Mutating a minibinder against a cecropia moth cuticle protein

The target is the chitin-binding R&R domain of larval/pupal rigid cuticle protein 66 from Hyalophora cecropia: SDFSSFSYGVADPSTGDFKSQIESRLGDNVQGQYSLLESDGTQRTVDYAAGSEGFNAVVRKDPALIAAAPYIT

The starting design, and first lead, is a 77-residue minibinder: QRVRAKRYRKSDFPPDLALYMARIVAIVPPDDDDDEPVTVTGTRDGNTLTLRFVGPRNYVATATLDDDEVEIKYRDN

Modelled complex:
């Protein structure tokens, strides 16, 4: 079976759009994480998986840490 | 039951269904003061995606896939 992975990020201070995603796929099985910065300064993180049992996710609220700090240039 | 709807361009979403559902989950806020996590399950029937959010509040979001737009409707229980 085929394996693929990708990562994706947006950091746009002019629109306030800060989001990221990491995903891995093996055949029909997918797992990943998606996050975005909310207007209150917190980060919404979605951990998700999809496969024969359907789509499942956990949504959590994290403090907005500087580990992946916004990049404006 | 309150029903809220938002529309997005299809180009704002990737074609991968799992990524599609994850982005829907990320933009439908459990927007209260609770810090507890929310568990989501999702199913697809044709062009309709149904996402069930279970946590401090429970609600259902549906997304309708069409040619040019994604309409997301959700109901606060």
């Amino acid at each position: 079976s085929d394996f693929s992975s990708f990562s994706y990020g947006v950091a746009d201070p002019s629109t306030g759009d800060f989001k990221s995603q990491i995903e891995s796929r093996l055949g029909d099985n997918v797992q990943g994480q998606y996050s975005l910065l909310e207007s209150d300064g917190t980060q919404r993180t979605v951990d998700y998986a999809a496969g024969s049992e359907g789509f499942n996710a956990v949504v959590r609220k994290d403090p907005a840490l500087i580990a992946a700090a916004p990049y404006i240039t | 039951q309150r029903v809220r709807a938002k529309r997005y361009r299809k180009s704002d979403f990737p074609p991968d269904l799992a990524l599609y559902m994850a982005r829907i989950v990320a933009i439908v806020p459990p927007d209260d003061d609770d810090d507890e996590p929310v568990t989501v399950t999702g199913t697809r029937d044709g062009n309709t995606l149904t996402l069930r959010f279970v946590g401090p509040r429970n609600y259902v979001a549906t997304a309708t896939l069409d040619d040019d737009e994604v309409e997301i409707k959700y109901r606060d229980n």

The site lies across the target's strands, where aromatic Tyr34, Tyr48 and Phe55 accompany charged residues such as Lys19, Glu38 and Arg44. The binder rests its first helix on this surface, while its second strand forms backbone hydrogen bonds with target Phe55, Ala57 and Val59. All structures and binding outcomes here are computed, not measured.

1. Should Ala18 to Pro, Met21 to Ala, Pro30 to Glu and Glu36 to Gly go into the affinity-maturation round? They are optional: predicted binding is about the same, and the current lead stays. Originally, helix residues 18, 21 and 30 touch target Val30, Phe55 and Arg44 respectively, while loop residue 36 has no steady partner. The candidate cannot be placed reliably, so contacts do not explain the tie.

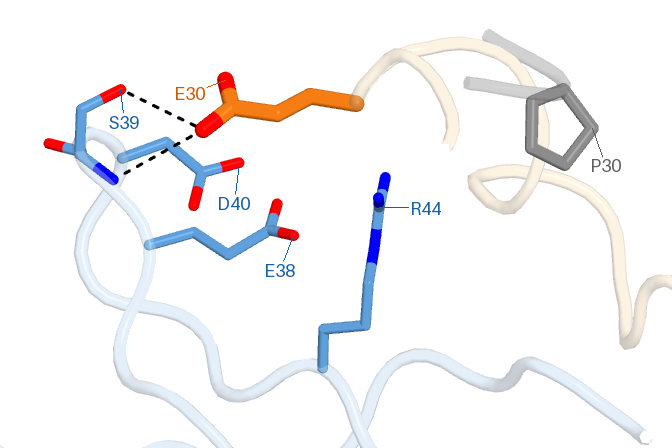
Pro30 to Glu near target Glu38 and Arg44, with the old binder overlaid on the new pose, the old side chain gray, the new orange and target residues blue. Only one of the repeated predictions is pictured each time, with dashes for its possible hydrogen bonds; only those that persist from model to model count as bonds in the text.

2. Is binding better after Leu19 to Tyr, Met21 to Val, Arg23 to Tyr and Pro37 to Tyr, or not? It is predicted to be worse, so the lead stands. Helix residues 19, 21 and 23 start against target Gln21, Phe55 and Tyr34, and loop residue 37 grazes the target around Val59. The new pose is uncertain. Bulky tyrosines or valine's low helix preference could be responsible.

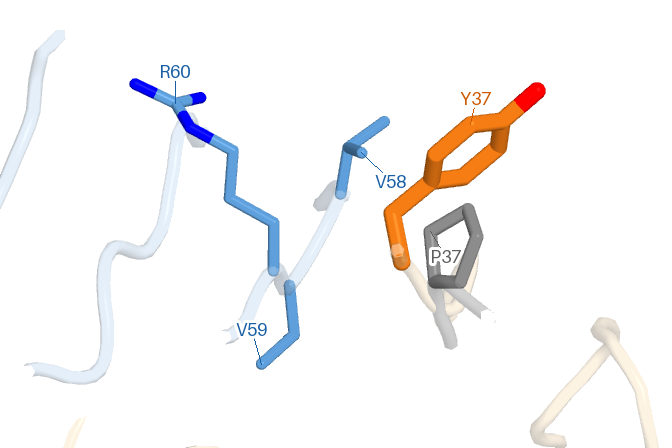
Pro37 to Tyr beside target Val58, Val59 and Arg60.

3. Would dropping Val40 to Met from the panel mean missing a better binder? No, it can go, since modelled binding declines. Binder Val40 bonds to the backbone of target Ala57 and also nestles against that residue. Methionine yields no dependable pose, and short, branched valine probably suits the paired strand better.

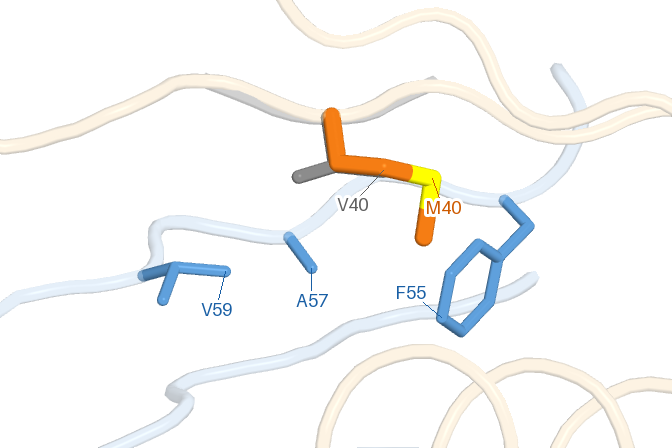
Val40 to Met with target Phe55, Ala57 and Val59.

4. Will Ala26 to Gln, Glu36 to Gly, Val60 to Thr and Asp76 to Glu let the binder engage the target more strongly? No, it is expected to bind about as strongly, and the lead is unchanged. On the helix, Gln26 keeps alanine's contact with target Tyr34 and also reaches Leu36, Arg44 and Val46. The other mutated positions have no steady partners. Neighbouring helix residues gain some contacts but lose others, including binder Val25's with target Phe55, so the changes may cancel.

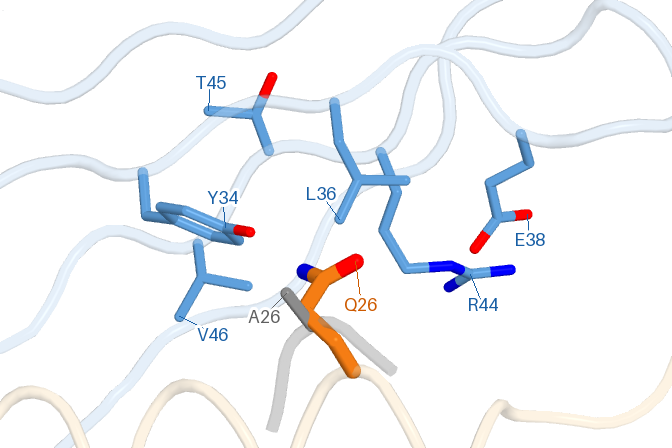
Ala26 to Gln among target Tyr34, Leu36, Arg44 and Val46.

5. Is there any binding benefit from Val25 to Met with Ala26 to Glu? None. The pair is a predicted liability and is left behind. In the lead's helix, Val25 sits against target Val46 and Phe55, and Ala26 against target Tyr34. Extra length and charge may fit this largely nonpolar patch poorly, though no reliable pose confirms it.

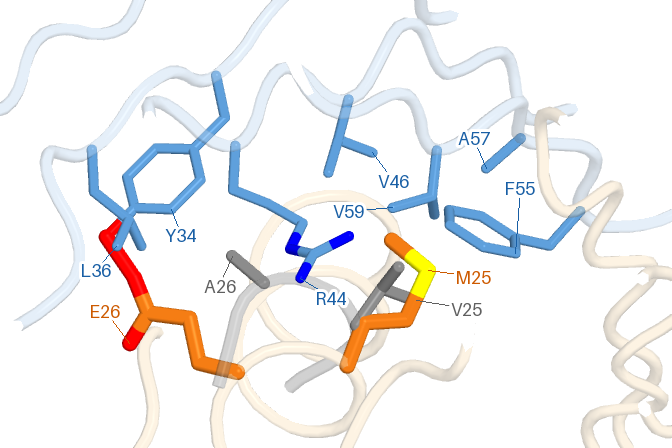
Val25 to Met and Ala26 to Glu with target Tyr34, Val46 and Phe55.

6. Should Arg23 to Met and Pro30 to Asp go into the maturation round? Yes, they seem to boost predicted binding slightly, and this candidate becomes the current lead. Met23 preserves the helix's contact with target Tyr34 while removing a positive charge near target Lys19. Asp30 forms a salt bridge with target Arg44, where proline simply rested. Either change could help.

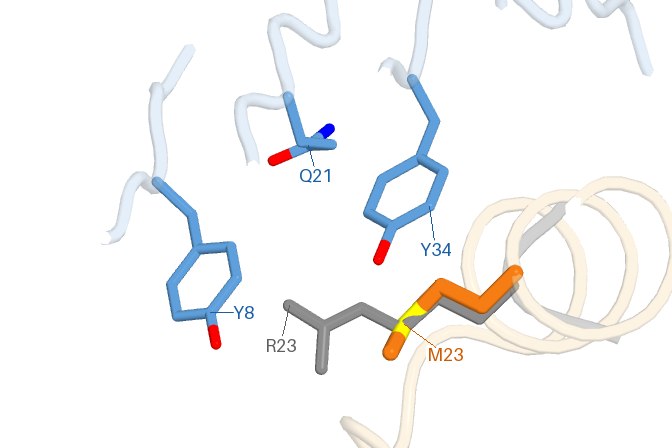
Arg23 to Met near target Tyr8, Gln21 and Tyr34.

7. Is binding better after changing Met23 back to Arg? No, it is computed to be worse, so methionine stays. Arginine lies against target Tyr34 and adds a hydrogen bond to it, but again brings positive charge close to target Lys19. This lone reversal suggests that, in this setting, repulsion outweighs the added bond.

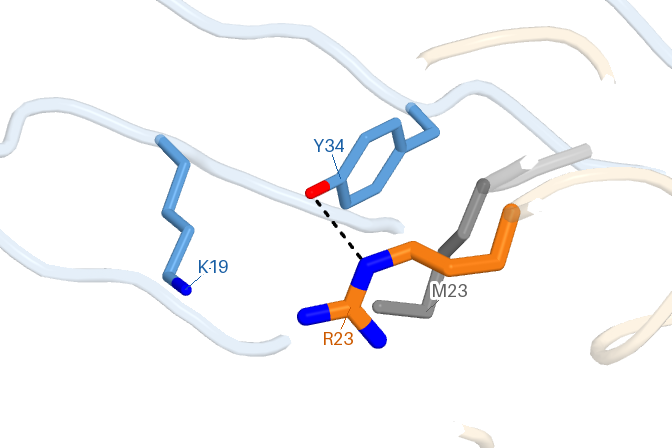
Met23 to Arg beside target Lys19 and Tyr34.

8. Would dropping the combination of Met23 to Leu, Val25 to Phe, Val38 to Ile and Val40 to Ser mean missing a better binder? No, predicted binding falls sharply, and it is dropped. In the lead, residues 23 and 25 cover target Tyr34, Val46 and Phe55, while binder residues 38 and 40 pair with target Val59 and Ala57. Without a trustworthy new pose, crowding by phenylalanine and weakening of the strand by serine are only possibilities.

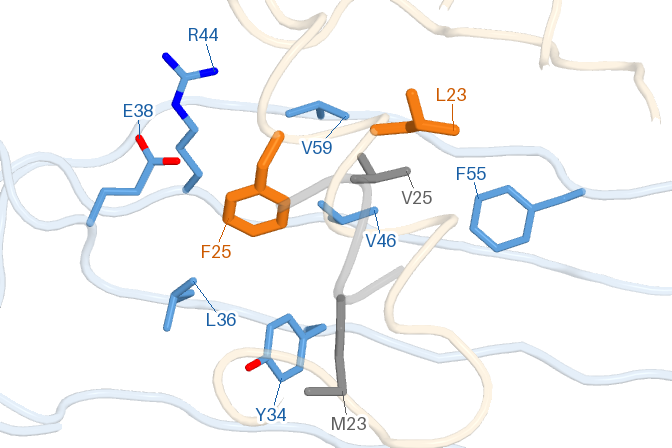
Val25 to Phe and Met23 to Leu with target Tyr34, Val46 and Phe55.

9. Will Gly42 to Phe let the binder engage more strongly? No, far less strongly in the prediction, so the lead keeps glycine. This strand residue pairs with the backbone of target Phe55. The candidate has no convincing placement, perhaps because a large ring cannot fit where the strands meet.

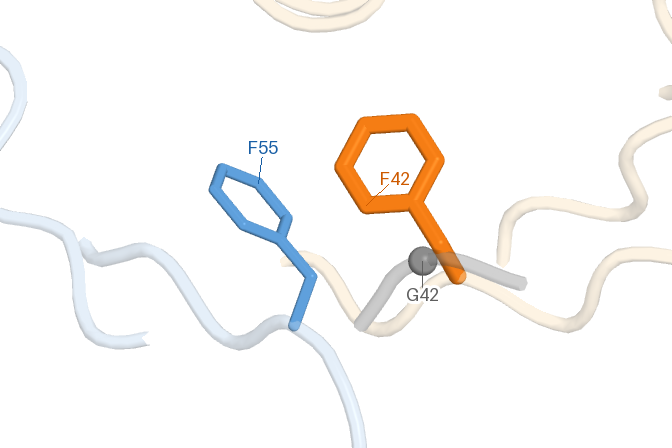
Gly42 to Phe beside target Phe55.

10. Is there any benefit from Asp16 to His, Ala18 to Leu, Leu19 to Asn and Gly42 to Asn? None. Modelled binding is worse, and the lead holds. Loop residue Asp16 sits near the like charge of target Glu23. Binder Ala18 touches target Val30 and Tyr48, binder Leu19 meets target Phe6, Gln21 and Tyr34, and binder Gly42 pairs with target Phe55. The new arrangement is unresolved, but disturbed packing or strand pairing may outweigh any charge relief.

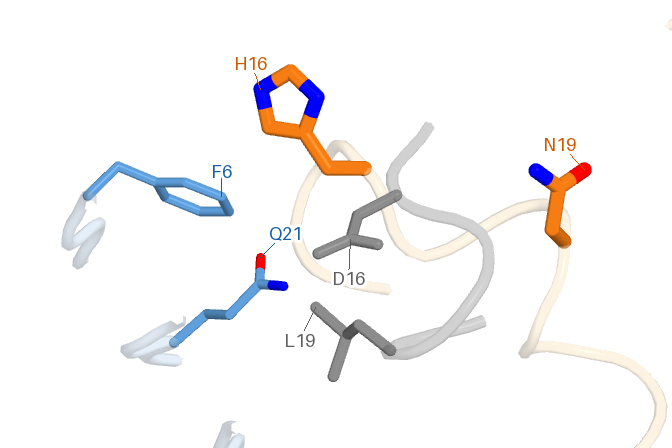
Leu19 to Asn and Asp16 to His near target Phe6 and Gln21, with the old binder overlaid on the new pose.

11. Should Leu19 to Ala, Met23 to Arg, Pro29 to Ala and Gly42 to Ala go into the maturation round? Yes, they boost predicted binding, and all enter the current lead. Ala42 keeps the backbone bond to target Phe55 and adds packing there, so a methyl group apparently fits. In the helix, where Pro29 only brushed target Arg44, Ala29 bonds to it through the backbone and touches target Val59. Ala19 gives up most of leucine's packing, while Arg23 lies against target Tyr8 and Tyr34 and hydrogen-bonds to target Gln21. Arginine alone was unfavourable earlier, so it may benefit from its new surroundings or be carried by the other mutations.

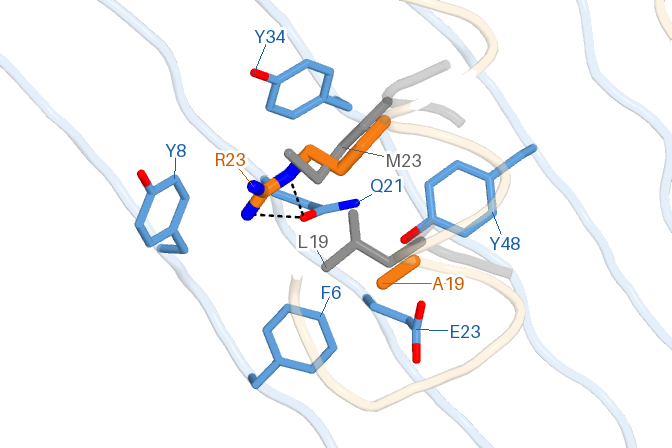
Leu19 to Ala and Met23 to Arg among target Phe6, Tyr8, Gln21 and Tyr34.

12. Is binding better after Ala22 to Phe, or not? It is predicted to be far worse, and alanine stays. Binder Ala22 tucks against target Tyr48. Phenylalanine gives no reliable pose, plausibly because its bulk pushes the helix off the surface.

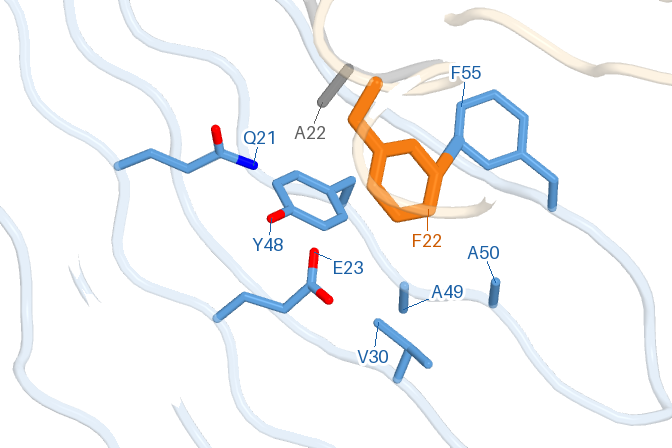
Ala22 to Phe with target Val30, Tyr48 and Phe55.

13. Would dropping Asp30 to Ala mean missing a better binder? Yes, it is predicted to bind slightly better and becomes the current lead. By this stage, binder Asp30 lies near the negative charge of target Glu38. Alanine only skims target Glu38 and Arg44, so the gain probably comes from relieving repulsion.

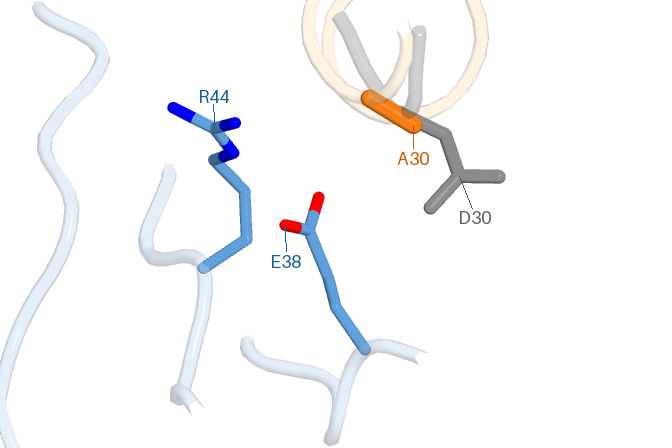
Asp30 to Ala near target Glu38 and Arg44.

14. Will Glu36 to Gly and Val38 to Thr let the binder engage more strongly? No, computed binding is about as strong, and neither is carried forward. Thr38 retains the backbone bond to target Val59 and adds packing there, while loop residue 36 remains marginal. Nearby loop residues gain backbone bonds, but binder Ala29 loses its bond to target Arg44. Threonine's valine-like branching may preserve the strand.

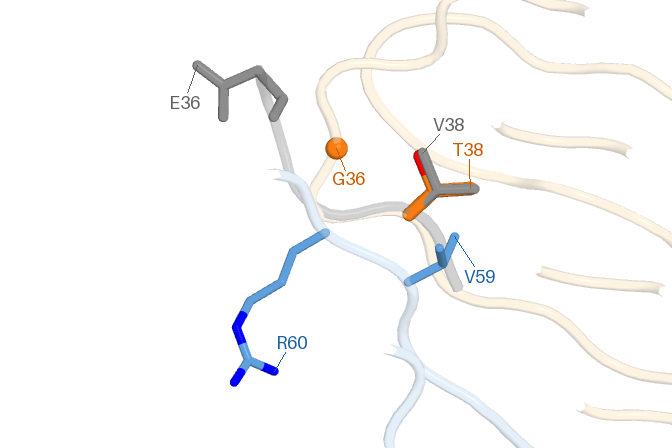
Val38 to Thr and Glu36 to Gly beside target Val59 and Arg60.

The best design overall is candidate 13: QRVRAKRYRKSDFPPDLAAYMARIVAIVAADDDDDEPVTVTATRDGNTLTLRFVGPRNYVATATLDDDEVEIKYRDN

It differs from the start by Leu19, Pro29, Pro30 and Gly42 each becoming Ala. Its predicted binding is far better than the starting design's, with moderate confidence in the modelled interface.

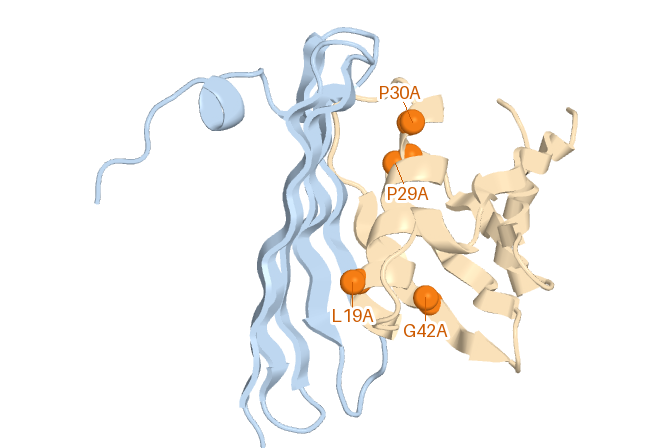
The whole final complex, with the target pale blue, the binder pale orange and side chains that differ from the start as orange spheres.

What does this target want from a binder? The predictions favour a helix with compact nonpolar side chains: Ala18 and Ala22 against target Tyr48, Val25 against target Val46 and Phe55, and Ala26 against target Tyr34. Longer side chains serve at binder Met21, on target Phe55, and at position 23, on target Tyr34. Methionine wins the direct comparison at 23, although the best design carries arginine. Binder Asp16 supplies a salt bridge to target Arg25.

They also favour backbone pairing of binder residues 38, 40 and 42 with target Val59, Ala57 and Phe55, using branched side chains at 38 and 40 and a small one at 42. Target Arg44 can be held through the backbone of binder residues 29 and 32. The clearest things to avoid are phenylalanine at binder positions 22 or 42, then methionine at 40 and, more mildly, a negative charge that sits close to target Glu38.